The target was a YugN-like family protein from Bacillales.

Target sequence: MKFEQFGIENKEMKFGLLETIMAHHRFVREGQWDYERAMYDMKYEKQSTGEVFYLRIPVYAIQGEIEDRQAVVRMLTPLLGKHYYPHGVEYDEEFPPEIVKDCERRLTALLETLEK

Starting antibody Fv, with heavy (HC) and light (LC) chains each numbered sequentially: VH: QVQLQQSDAELVKPGASVKISCKASGYTFTNHMMHWAKQKPEQGLEWIGYILPKSGLTKYNEKFKGKATLTADKSSSTAYMQLNSLTSEDSAVYFCKRSNMGHWGQGTTLTVSS VL: DIQMTQSPASLSVSVGETVTITCRASENIIVLVAWYQQKQGKSPQLLVYAADNLADGVPSRFSGSGSGTQYSLKINSLQSEDFGSYYCQHGLPSPFTFGGGTRLEIK

A model of the two together, with the target as the first chain:
Amino acid sequence: MKFEQFGIENKEMKFGLLETIMAHHRFVREGQWDYERAMYDMKYEKQSTGEVFYLRIPVYAIQGEIEDRQAVVRMLTPLLGKHYYPHGVEYDEEFPPEIVKDCERRLTALLETLEK
Amino acid sequence: QVQLQQSDAELVKPGASVKISCKASGYTFTNHMMHWAKQKPEQGLEWIGYILPKSGLTKYNEKFKGKATLTADKSSSTAYMQLNSLTSEDSAVYFCKRSNMGHWGQGTTLTVSS
Amino acid sequence: DIQMTQSPASLSVSVGETVTITCRASENIIVLVAWYQQKQGKSPQLLVYAADNLADGVPSRFSGSGSGTQYSLKINSLQSEDFGSYYCQHGLPSPFTFGGGTRLEIK
């Protein structure tokens, strides 16, 4: 599922500033071997079913490299996906309404702090 | 070049309503929140609220709930603020601004006089 | 609500002097602060965003700094065109509160 309605795609800023903002909103960046790209994740776990979902925000470097706080990065469209162990994350299905609503709330709060 | 062109100054009587416009150009209108602020003469700035034009999502400062209504027209790249039940306390300059830390419109002076 | 305490409220200075205006946030705003200049009868103009990023076209004599709850705008070698009012604003979720302003008067 894509979240195109928030206007997050194509926002640009220094990587150090983005790291600070995303940490404030409790997104987690896992280590990547590809220092041109990064992924910011919010994990949702349904205890009753063991289902795992990710709200994901991909970014890529347009100047410098990921990990350099002075690098400039560009954000891509936020995604919601369901994790199917061990096959990966699937994005093209229906998601629990309560999770979608929480994603929308978090993306709105994120957009408020990304505004330049 | 980002430009926000606001509607002309208004002189109105107490109890009336007014609708202030803010026409945007020089950027993708739907990709940025439009914020509104109030400034009384020789006083500070107050944040009124925002609208996200793509979805119509709004958020208001609690002080302005019921006073202000924010709308946007995507086809004309224009944001609107309606102020209802006007009193002399609503006499101020009103600004639109792109995003929280962005470009400002030129301001619209509202005078509420009996 | 996050309060922004701005100081000083007014300042009289000569051309060529260096000035510092401060804002204290009531809680950590994680460098999410903007500084605006407003000349009388005009709209505010962005000087600095995200604490220390100079907006396009702003002279290098302006600089911002700070972290946590404590932020500053500095003007080196003041010019006659720098008189007016200055405001900070935090960028955390609503209400997006402004500081009370600083009126900068040129002697």

All structures and binding outcomes were predicted by computation, and none was measured.

## Design 1: HC S99G, LC P93E

Swapping HC S99G in CDR-H3 and LC P93E in CDR-L3 gave a design that scored above the start and became the running best. HC 99 gave up its hydrogen bond and packing with target E115, while LC 93 remained peripheral. New hydrogen bonds joined HC N100 to the backbone of target E115, and the LC L92 and S94 backbones to target T113 and E112. Removing a side chain and a rigid proline may have let both loops settle, though neither swap was tested alone.

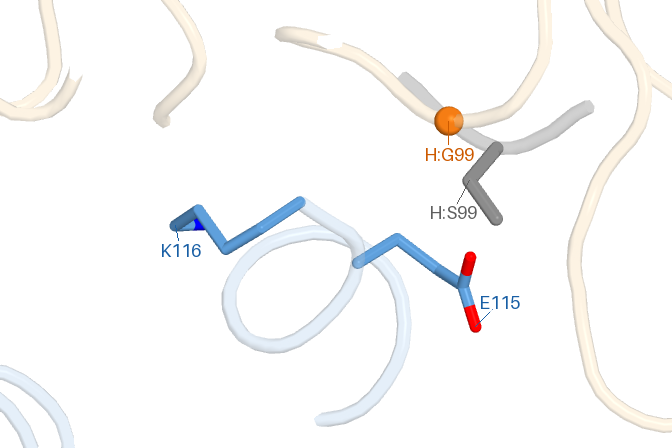
HC S99G beside target E115 and K116, with the old side chain gray, the new one orange and target residues blue. In every panel, a dashed line is a polar contact in that particular model; the discussion ignores those that don't recur across predictions.

## Design 2: HC K54A, LC G91R

With HC K54A and LC G91R, the design scored far below the running best. Alanine in CDR-H2 still packed on target Q5, and arginine in CDR-L3 only grazed target E112 and T113, forming no salt bridge. HC L52 left target F6, and HC N100 and LC S94 each lost a hydrogen bond, suggesting a disturbance beyond the swapped sites.

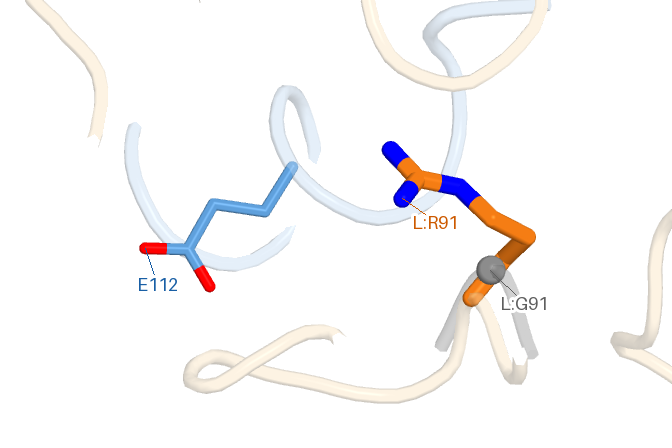
LC G91R with target E112.

## Design 3: LC L32I

The single CDR-L1 swap LC L32I scored above the running best and was carried forward. Isoleucine kept leucine's packing on target I21 and added T113. Target K116 also gained a backbone hydrogen bond from HC R98 and packing from LC Y49. Both side chains are hydrophobic and equal in size, so the β-branched shape probably fitted these helical residues better.

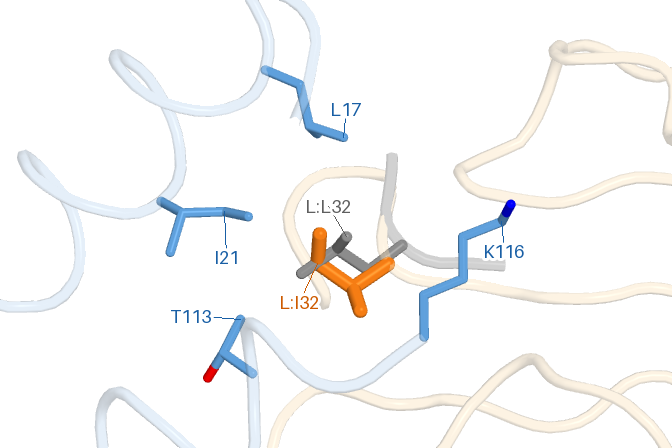
LC L32I among target L17, I21, T113 and K116.

## Design 4: HC S55L

HC S55L, in CDR-H2, scored below the running best. Serine had only brushed target Q5, whereas leucine packed on Q5 and F6, and HC H32 gained a hydrogen bond to target E115. However, HC L52 lost target F6, HC K54 lost target E4, and the HC M33 backbone lost its bond to target E115. The larger side chain seemed to displace its neighbours.

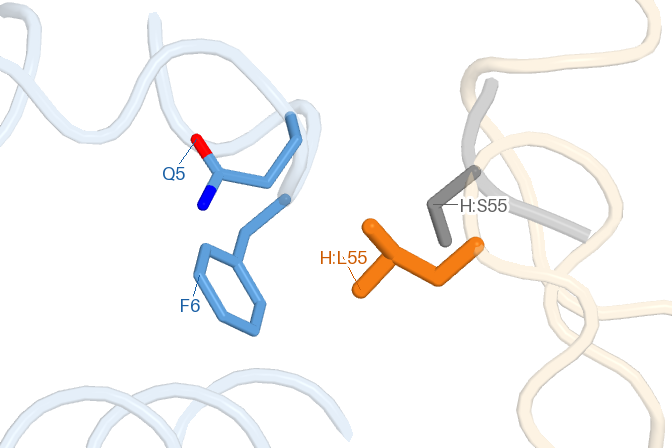
HC S55L next to target Q5 and F6.

## Design 5: HC N100Y

After HC N100Y in CDR-H3, the design scored about level with the running best, which was retained. Asparagine had hydrogen-bonded to the backbone of target E112, T113 and E115; tyrosine merely packed on E115. HC R98 and LC Y49 also let go of target K116. The contacts did not explain why these losses cost so little.

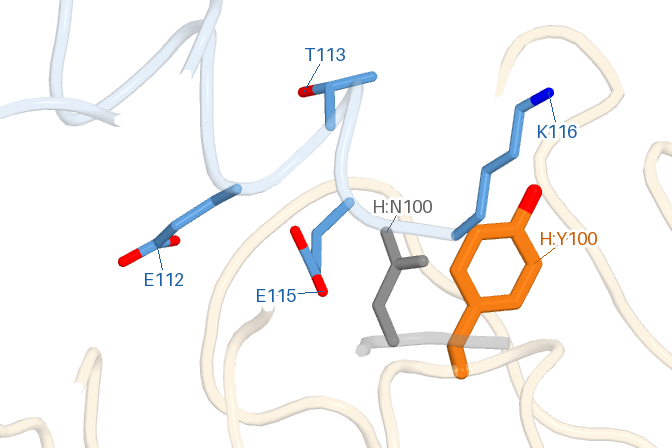
HC N100Y with target E112, T113, E115 and K116.

## Design 6: HC M33F, N100V, G102D; LC G91A

Combining HC M33F, N100V and G102D with LC G91A scored far below the running best. No reliable pose emerged, so the new contacts were unknown. HC M33, in CDR-H1, had lain against target L111, E112 and E115, where a rigid ring might fit poorly. Both glycines had been near the target's last few residues, leaving several possible causes.

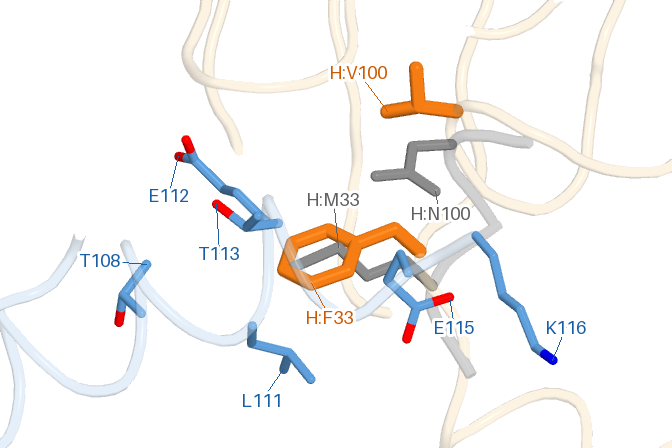
HC M33F and N100V with target T108, L111, E112, T113, E115 and K116.

## Design 7: HC Y50F, S55A, R98K; LC S94V

The design carrying HC Y50F, S55A and R98K with LC S94V scored below the running best. Phenylalanine and valine packed on target E112 but lacked the hydroxyls that had hydrogen-bonded to it. HC K98 lost arginine's bond to the target K116 backbone, while HC A55 packed on target Q5. Depriving a carboxylate of two donors was a plausible, though unisolated, cause.

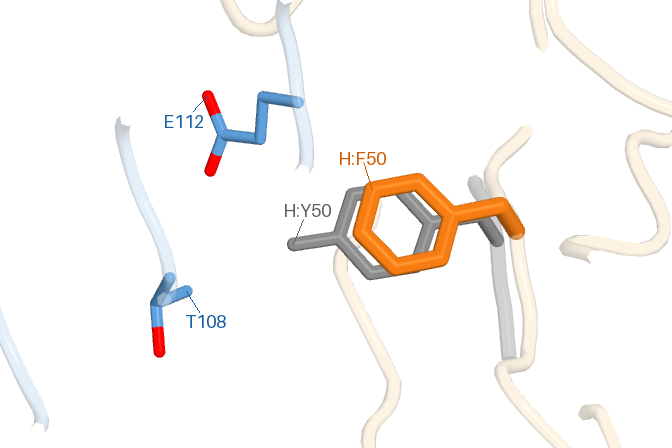
HC Y50F with target T108 and E112.

## Design 8: HC N31G, M33L, G56D, M101L

Together, HC N31G, M33L, G56D and M101L scored above the running best and replaced it. HC G31 preserved the backbone hydrogen bond to target K11. HC L33 kept methionine's contacts with target L111 and E115 but not E112, while HC D56 and L101 made no lasting contact. HC H32 and H35 gained hydrogen bonds to target E115 and its backbone, respectively, although HC R98 and N100 each lost one. A better-seated CDR-H1 may have been responsible, but no single swap could be credited.

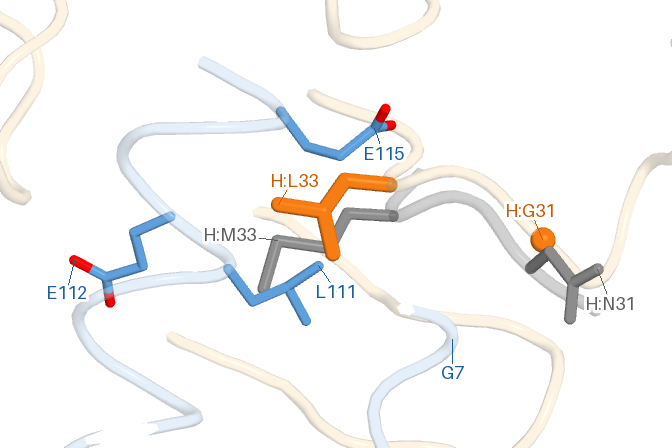
HC M33L and N31G with target G7, L111, E112 and E115.

## Design 9: HC Y50W

HC Y50W, in CDR-H2, scored roughly the same as the running best and was not kept. Tryptophan preserved tyrosine's packing and hydrogen bond with target E112, presumably through its ring NH, and also reached target T108. Either aromatic donor appeared to suffice, with the extra packing bringing no evident benefit.

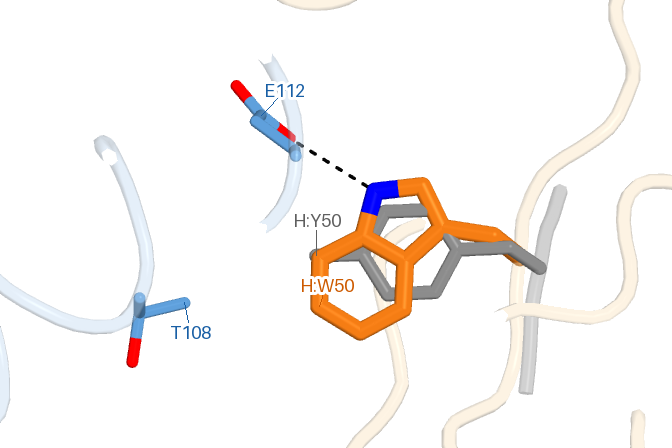
HC Y50W beside target T108 and E112.

## Design 10: HC H35E, K59N; LC A50T, G91E

HC H35E and K59N, joined by LC A50T and G91E, scored far below the running best. The complex could not be modelled with confidence. Previously, HC H35 had bonded to the target E115 backbone, HC K59 had formed a salt bridge with target E112, and LC A50 had packed on target L17. Removing a positive charge and adding two negative ones near target glutamates was probably unfavorable.

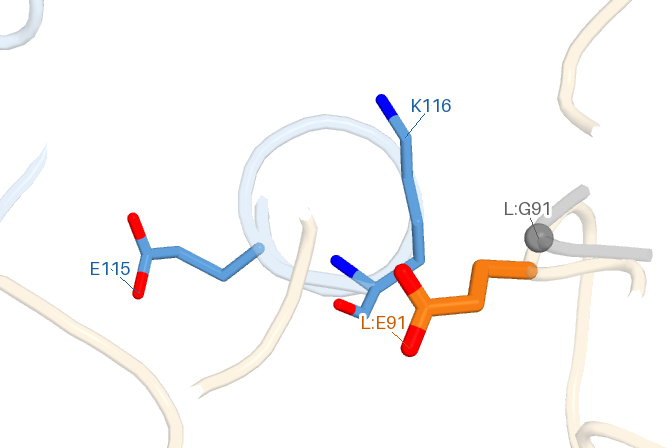
LC G91E, laid onto the earlier design's pose, with target E115 and K116.

## Design 11: HC L52G, K54N; LC Y49F, G91S

A design with HC L52G and K54N plus LC Y49F and G91S also scored far below the running best. Its placement on the target was uncertain. Glycine removed the leucine that had packed on target F6, while the other three positions had made only glancing contacts. Losing that hydrophobic contact or adding a side chain at LC 91 could each have contributed.

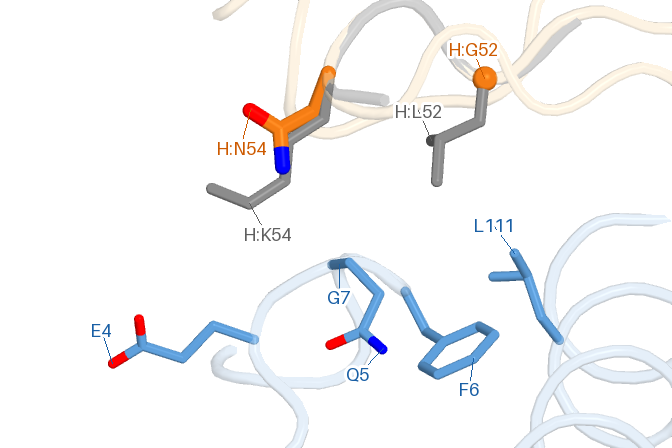
HC K54N and L52G, laid onto the earlier design's pose, with target E4, Q5, F6, G7 and L111.

## Design 12: LC G91Y, S94N

Two CDR-L3 swaps, LC G91Y and S94N, scored below the running best. Tyrosine packed on target T113, but asparagine kept neither of serine's hydrogen bonds to target E112. The pose shifted, and HC H35 lost target E115 and K116. The binder may have moved to accommodate the ring at the expense of established contacts.

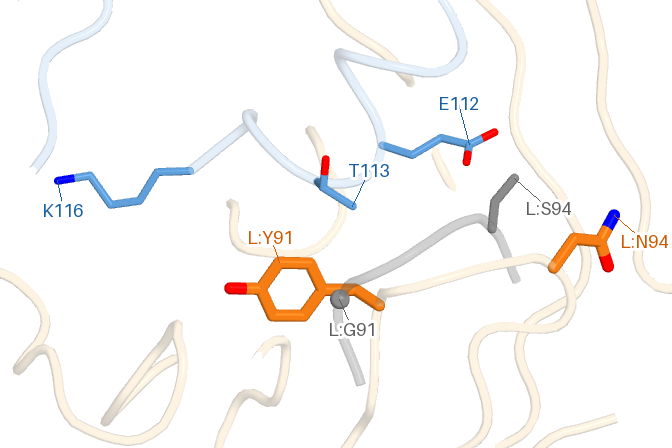
LC G91Y and S94N with target E112, T113 and K116.

## Design 13: HC G99S, LC S94Y

Restoring serine through HC G99S, alongside LC S94Y, scored far below the running best. HC S99 packed on target E115, and LC Y94 replaced the hydrogen bonds to target E112 with packing alone. The HC K59 salt bridge disappeared, as did bonds from HC H35 and K97 to the target backbone. Both larger residues may have crowded this polar network.

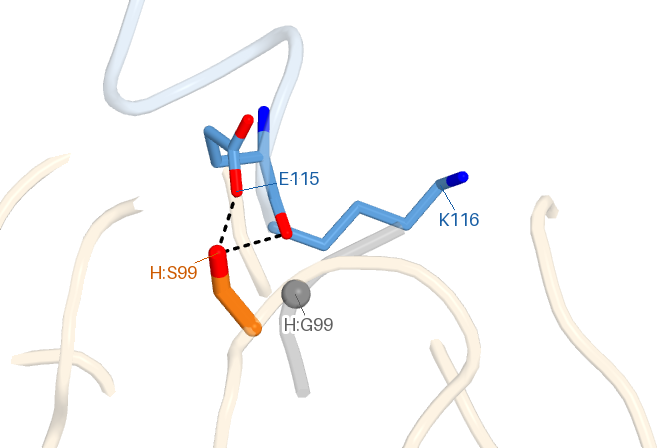
HC G99S near target E115 and K116.

## Design 14: HC L33M, S55T, G99E; LC I32P

With HC L33M, S55T and G99E and LC I32P, the design scored far below the running best. No dependable pose was obtained. Methionine had been tolerated earlier, and threonine retained the hydroxyl with which HC S55 had bonded to the target Q5 backbone. Likelier causes were a glutamate placed near target E115 and a proline replacing the isoleucine that packed on target I21 and K116.

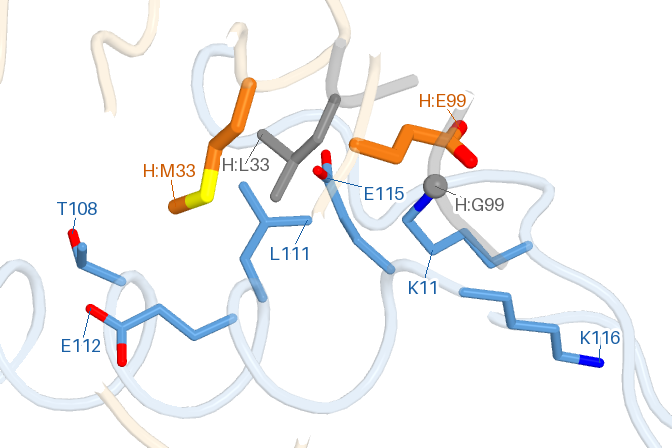
HC L33M and G99E with target K11, T108, L111, E112, E115 and K116.

## Design 15: HC H32N, LC F96H

The pairing of HC H32N and LC F96H scored below the running best. HC N32 hydrogen-bonded to target K11 instead of E115. LC H96, smaller and more polar than phenylalanine, packed on target E112 but no longer on K116. HC H35 and K97 also lost their contacts, suggesting a looser hold on the target's C-terminus.

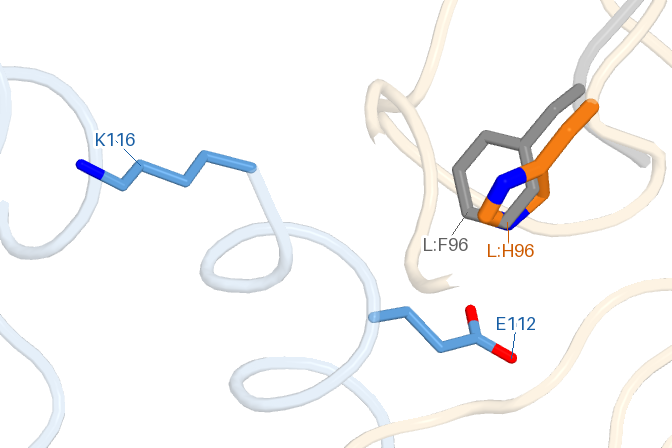
LC F96H with target E112 and K116.

## The overall best and the target's preferences

Design 8 was the overall best and scored far above the start, with a confidently predicted interface. It carried HC N31G, M33L, G56D, S99G and M101L, and LC L32I and P93E.

Final sequence: VH: QVQLQQSDAELVKPGASVKISCKASGYTFTGHLMHWAKQKPEQGLEWIGYILPKSDLTKYNEKFKGKATLTADKSSSTAYMQLNSLTSEDSAVYFCKRGNLGHWGQGTTLTVSS VL: DIQMTQSPASLSVSVGETVTITCRASENIIVIVAWYQQKQGKSPQLLVYAADNLADGVPSRFSGSGSGTQYSLKINSLQSEDFGSYYCQHGLESPFTFGGGTRLEIK

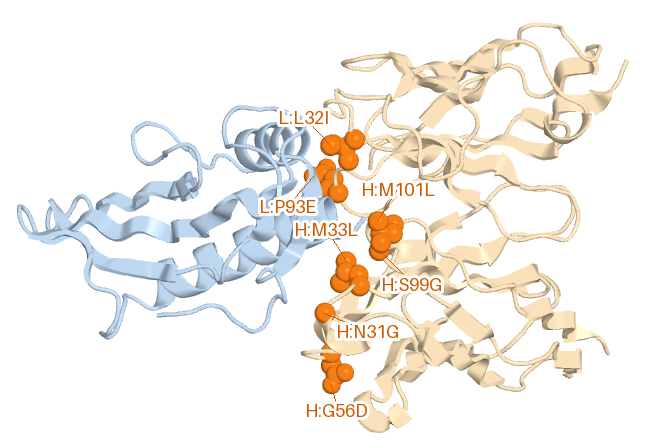
The final complex, with the target pale blue, the binder pale orange and side chains differing from the start as orange spheres.

The predictions favored a polar network around the target's C-terminal residues. Target E112 was met by an aromatic donor at HC 50, lysine at HC 59 and serine at LC 94. Target E115 and K116 were held by histidines at HC 32 and 35, backbone bonds involving HC K97 and N100, and phenylalanine at LC 96. Around this network, the favored designs placed aliphatic side chains: HC L33 on target L111, HC L52 on target F6, LC I32 on target I21, and LC I30 and L92 on target H24.

The predictions also favored small residues, with glycine at LC 91 and HC 99 and serine at HC 55. Every design that replaced either glycine or LC S94 scored lower, although always with other swaps present. The changes to avoid appeared to be bulk at these positions, new acids near target E112 and E115, and packing gained at the cost of hydrogen bonds to E112.